The binding site on this histidine kinase from Enterobacteriaceae posed a mixed chemical problem. Its helices displayed leucine, isoleucine and valine among acidic and basic side chains, so a binder had to cover nonpolar surface while pairing the neighboring charges or leaving them in water.

Target sequence: MSIQEVDQSSPLSFGYGHDDAGQNVISEITQDLLSRKTAVNNKDIILELIMRLEIEKDVVKLDIYRSALEMVVLNTPDDI

The starting design, a helical minibinder of 77 residues: SPITEREIESLEPSLSPITRSFRQQVLAVDAESEKTGDPAKEMRKIVRIARRLLRSLDAFMATMRALLEADAAAQNQ

A model of the two together, with the target as the first chain:
């Protein structure tokens, strides 16, 4: 993998700690929603991420939530 | 002249109105889909909305980084 030209501005950052933090957020949201619902789909997770993005002021956390939203979108088929 | 804490806060743009607009769009699609019962069409619309939001977030994050870098440069003058 040739990654030196695509460091901070690229998806390469997703392959390390940033992707892990985004996945942890998705897991946390999923568990929280399952405590209140019998089933959770990607729509539920997208809505929760949008709500967190609306209220969050910390740029680091905003970036993590943004990364989580991107992961959910990439894993959600848009041409069913 | 130095930038005060109040001026730094005024340089931080807000994401709330943008994300609220996208949240309202998703809720409208969800309400419409409950009437039609087409979950695949609903998901396509939600994904399109989420992709537009991601582009807005990318622009917002780039603006925030640029403002923070400019503020840091002014402090080092």
């Amino acid at each position: 993998m040739s990654i030196q030209e695509v460091d901070q501005s690229s998806p390469l950052s997703f392959g390390y700690g940033h992707d892990d933090a985004g996945q942890n957020v998705i897991s946390e949201i999923t568990q929280d929603l399952l405590s209140r619902k019998t089933a959770v789909n990607n729509k539920d997770i997208i809505l929760e991420l949008i709500m967190r993005l609306e209220i969050e002021k910390d740029v680091v956390k905003l970036d993590i939530y943004r990364s989580a939203l991107e992961m959910v979108v990439l894993n959600t088929p848009d041409d069913i | 002249s130095p930038i005060t804490e109040r001026e730094i806060e005024s340089l931080e743009p807000s994401l709330s109105p943008i994300t609220r607009s996208f949240r309202q769009q998703v809720l409208a699609v969800d309400a419409e889909s409950e009437k039609t019962g087409d979950p695949a069409k609903e998901m396509r619309k939600i994904v399109r909305i989420a992709r537009r939001l991601l582009r807005s977030l990318d622009a917002f994050m780039a603006t925030m980084r640029a403002l923070l870098e400019a503020d840091a440069a002014a402090q080092n003058q």

All structures and effects described here were computed, and none was measured experimentally. Each step edited the template, meaning the best design so far. Residues belong to the binder unless marked as the target's.

In step 1, predicted affinity following M43->W was maintained relative to the template. In helix 2, the tryptophan kept target T76 and exchanged target K43 for N42 and I46. Nearby, R44 and V47 lost packing against a target loop, which may have offset the larger ring. The template was retained, as after any tie.

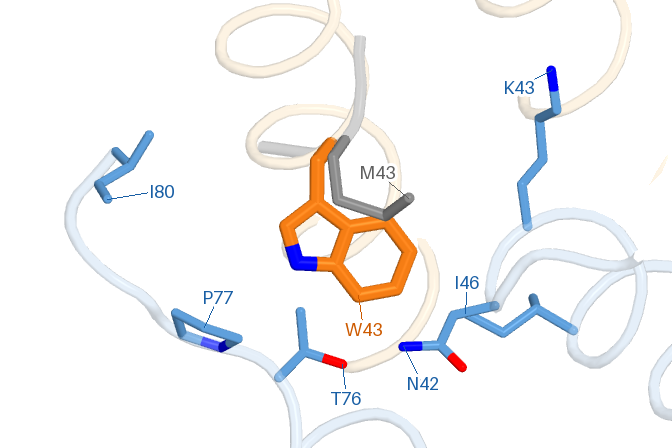
M43->W beside target N42, K43, I46 and T76, with the old side chain gray, the new one orange and target residues blue. The close-ups each come from a single predicted structure, whose polar contacts are dashed; the text counts only contacts that most of the models share.

In step 2, modelled binding after S16->E was on par with that of the template. The helix 1 serine had hydrogen-bonded to the backbone of target E54, whereas glutamate only grazed that residue, suggesting that the bond was dispensable.

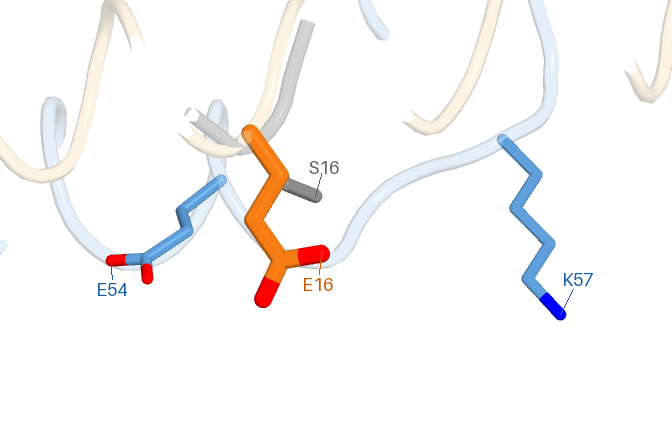
S16->E near target E54 and K57.

In step 3, I46->V + F60->R was not expected to alter affinity. Valine preserved the packing against target K43 and I46. Farther along helix 2, F60 had only brushed target L62 and arginine found no lasting partner, so little contact changed.

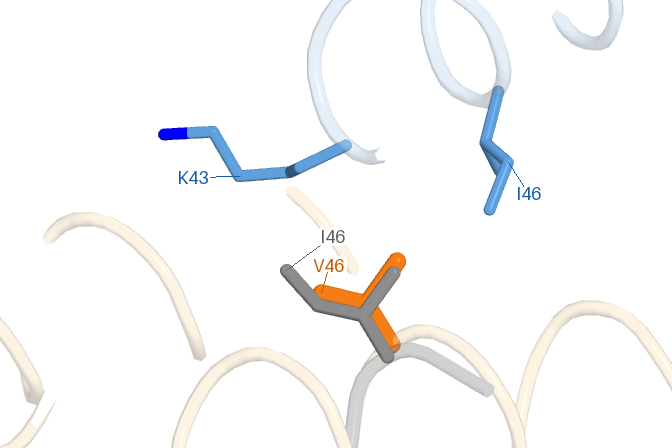
I46->V beside target K43 and I46.

In step 4, R20->I + L54->V gave a predicted binder as effective as the template. Position 20 traded its salt bridge to target E54 for packing. V54 kept target L69 and E70 but fell short of target V73, while A50 gained target I46. These changes were apparently small or compensating.

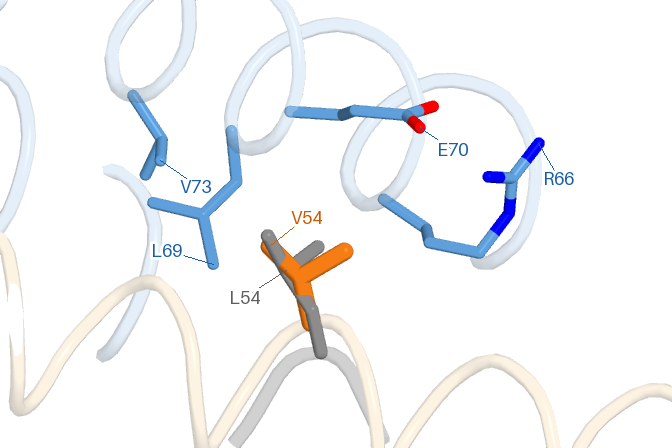
L54->V with target R66, L69, E70 and V73.

In step 5, computed affinity following D30->I + V47->K increased greatly. In helix 1, I30 still lay against target K43, without the former salt bridge. In helix 2, valine had merely rested on target T76 and D78, whereas lysine formed a salt bridge with target D78 and hydrogen bonds to the backbone of target V73 and T76. An amine suits the exposed carbonyls where a helix gives way to an acidic loop, a plausible source of gain, although neither edit was tested alone. Both entered the template.

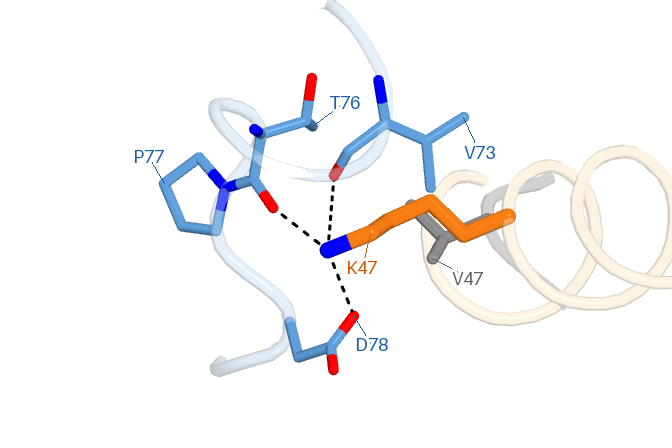
V47->K with target V73, T76, P77 and D78.

In step 6, predicted binding after L27->D + I30->R was worse than that of the template. Aspartate gave up the leucine's contact with target L47, and position 30 moved from target K43 to L47. K47 also lost its hydrogen bond to target V73. Placing two charges near a nonpolar side chain may have been costly, and the pair was discarded.

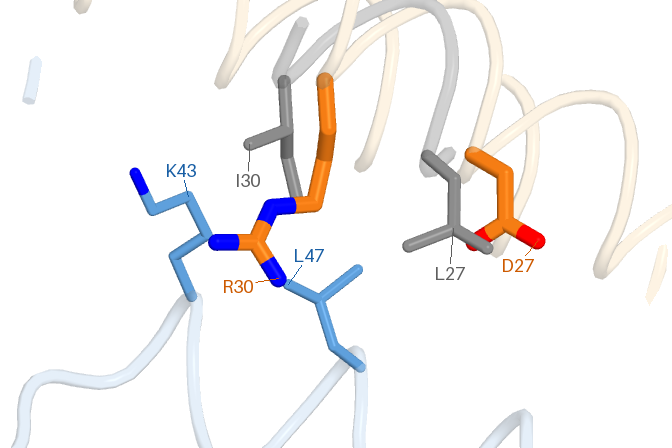
L27->D + I30->R near target K43 and L47.

In step 7, R23->K + M64->V was expected to raise affinity. In helix 1, lysine kept target I50 and the salt bridge to target E54, and its other packing shifted from target M51 to E54. In helix 2, valine settled against target V59, which methionine had hardly reached. Elsewhere, E12, L15 and S16 gained contacts while V26 and R51 lost some, so the benefit may have involved an overall adjustment of fit. Both edits were carried forward.

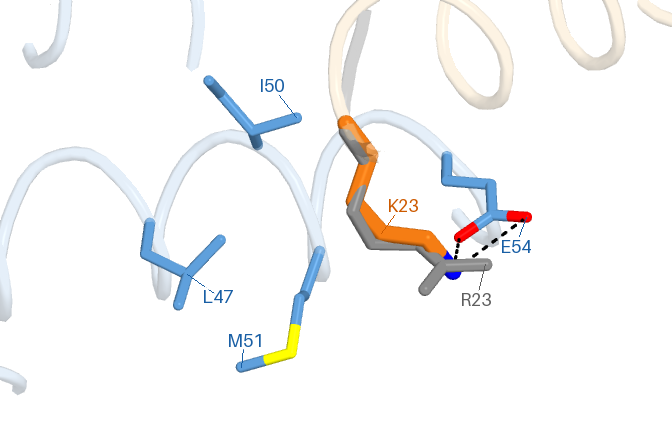
R23->K with target L47, I50, M51 and E54.

In step 8, D58->E was modelled as an equally effective binder. Either acid in this helix 2 position formed a salt bridge with target R66, and the added length brought no evident benefit.

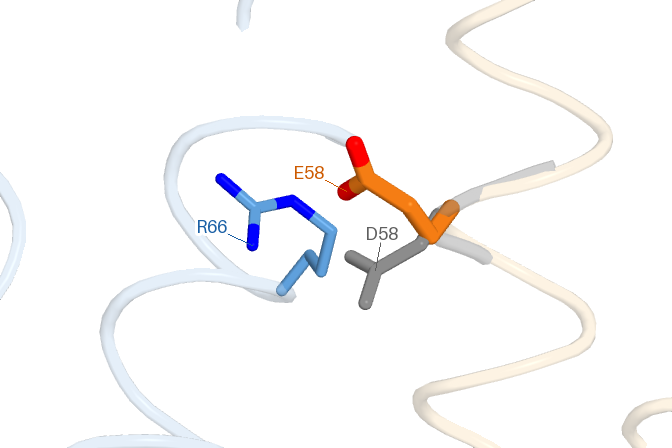
D58->E beside target R66.

In step 9, predicted affinity following E12->V increased over that of the template. The helix 1 valine kept contact with target K57 and added target L62, probably a better match for a nonpolar side chain than for a carboxylate. L68 also gained target F14, while F60 lost target L62. The edit joined the template.

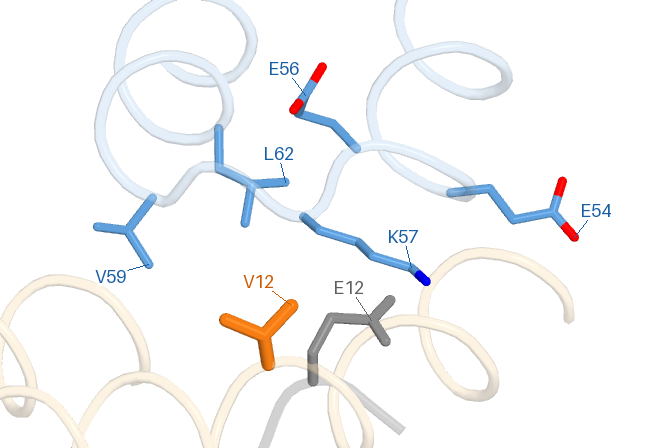
E12->V with target K57, V59 and L62.

In step 10, computed binding after R20->K matched that of the template. Lysine lay against target E54 without the arginine's salt bridge, a loss perhaps tolerated because K23 already paired with that acid.

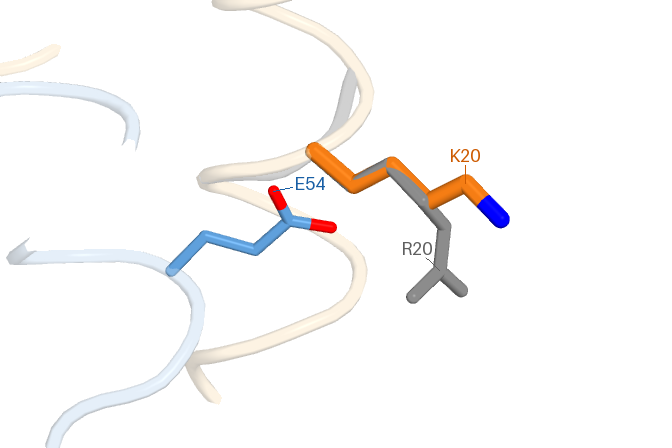
R20->K beside target E54.

In step 11, K23->R + L27->E was not predicted to change affinity. Arginine kept target I50, M51 and the salt bridge to E54. Glutamate still reached target L47, as V26 now did too. Its longer chain may have preserved packing that aspartate could not in step 6, although the accompanying edits differed.

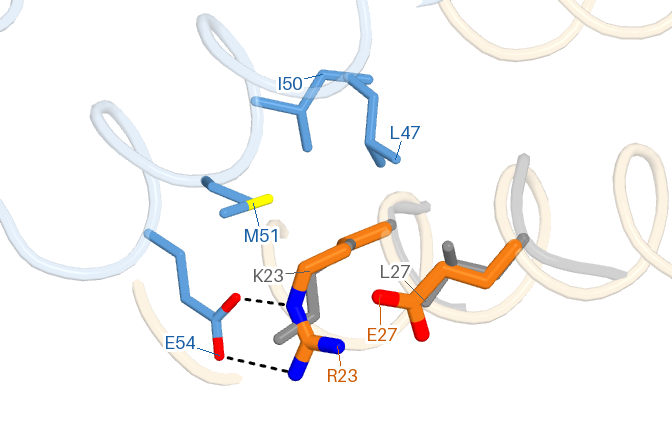
K23->R + L27->E with target L47, I50, M51 and E54.

In step 12, L27->F + I46->V was computed to bind as effectively as the template. Phenylalanine took over the contact with target L47, joined by V26, while valine kept target I46 but lost target K43. The nonpolar contacts thus survived both changes in size.

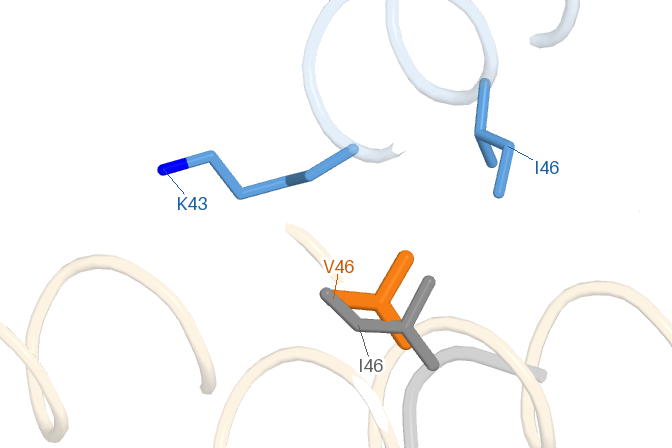
I46->V with target K43 and I46.

In step 13, modelled affinity following K23->L + A72->V was maintained. Leucine covered target I50 and M51 but gave up the salt bridge to target E54, which gained a hydrogen bond from S16. Late in helix 2, position 72 left target L12 and only skimmed target P11. Packing at position 23 therefore seemed more important than charge.

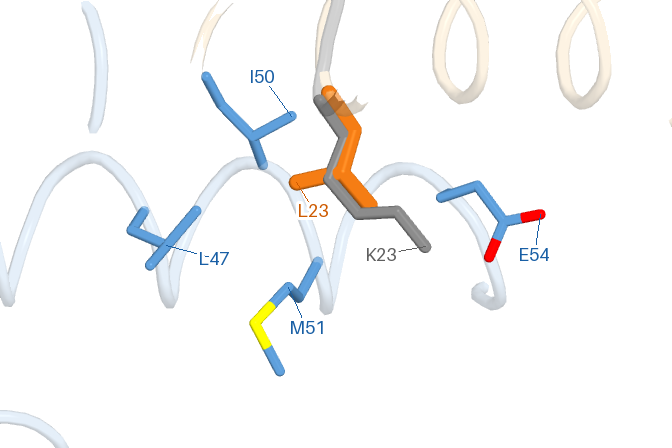
K23->L with target L47, I50, M51 and E54.

In step 14, predicted binding after A28->G + D58->N was on par with that of the template. Position 28 made no persistent contact in either form. Asparagine replaced the salt bridge to target R66 with a hydrogen bond, suggesting that a neutral polar partner sufficed.

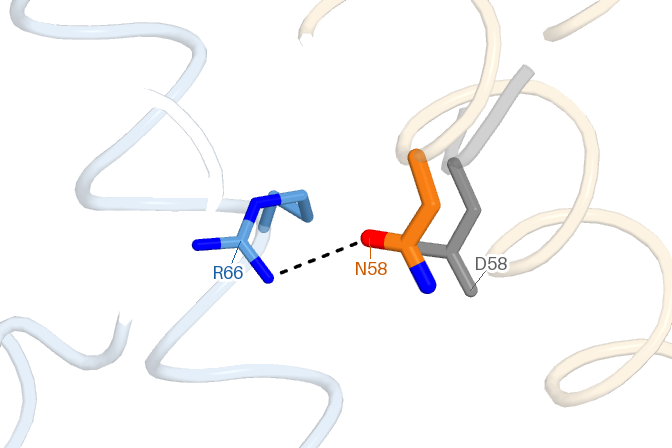
D58->N beside target R66.

In step 15, S16->Y + T19->N was expected to leave affinity unchanged. Tyrosine rested on target K57 in place of the serine's bond to the backbone of target E54. Asparagine kept the packing on target L53 and E54 and hydrogen-bonded to the backbone of the former. This may have balanced the losses, which included contacts made by L15 and M43.

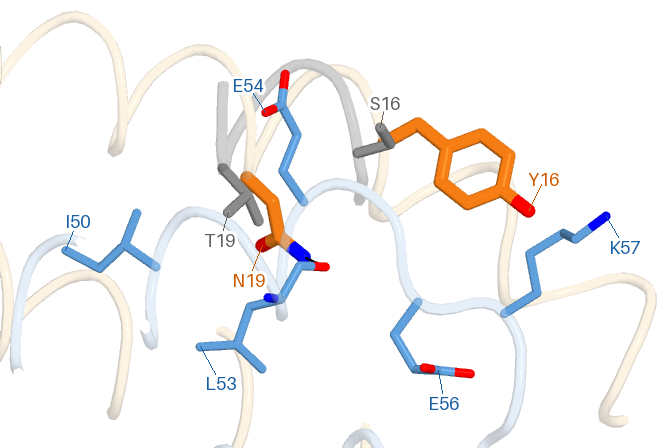
S16->Y + T19->N with target L53, E54 and K57.

In step 16, T19->W + L53->W gave a far weaker predicted binder and was discarded. W19 still touched target L53 and E54, while W53 in helix 2 kept target L69 but exchanged target I50 for L53. L15, S16 and R20 lost contacts as V26 and I30 gained them. The two bulky rings probably crowded the center of the interface and displaced helix 1, though their separate effects were unresolved.

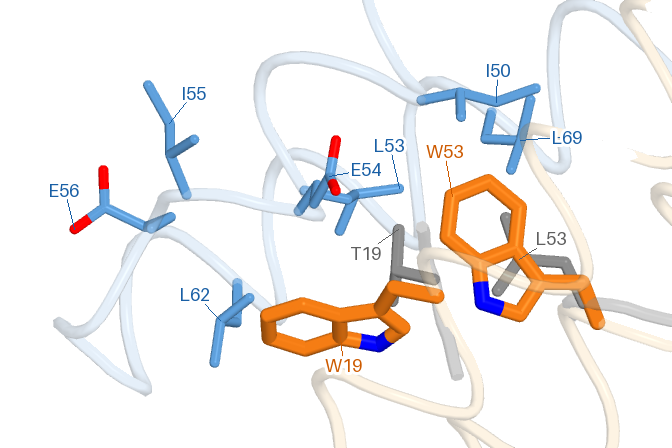
T19->W + L53->W with target I50, L53, E54 and L69.

The best design was the template from step 9, which carried E12->V + R23->K + D30->I + V47->K + M64->V and was predicted to bind far better than the start.

Its sequence: SPITEREIESLVPSLSPITRSFKQQVLAVIAESEKTGDPAKEMRKIKRIARRLLRSLDAFMATVRALLEADAAAQNQ

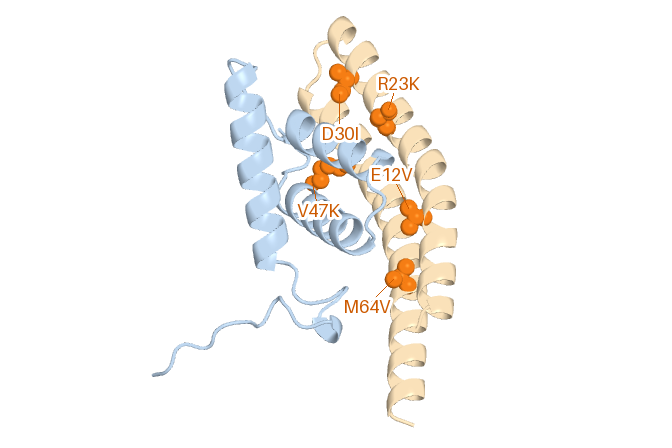
The final complex, with the target pale blue, the binder pale orange and side chains that differ from the start as orange spheres.

Overall, the predictions favored a nonpolar center with polar partners at its edges. L27, I46, L53, L54 and L57 covered target I46, L47, I50, L53 and L69. Valine at position 12, against target K57 and L62, was the only improvement traced to a single edit. The largest gain combined isoleucine at 30 with lysine at 47, which engaged target D78 and the nearby backbone. A further gain combined lysine at 23 with valine at 64, which lay beside L68 on target F14 in the final model.

Position 23 appeared to need enough hydrocarbon to cover target I50 and M51, whereas individual salt bridges to target E54 and R66 were replaceable. The predictions disfavored aspartate at 27 together with arginine at 30 near target L47 and, most strongly, paired tryptophans at 19 and 53, where the smaller threonine and leucine were preferred.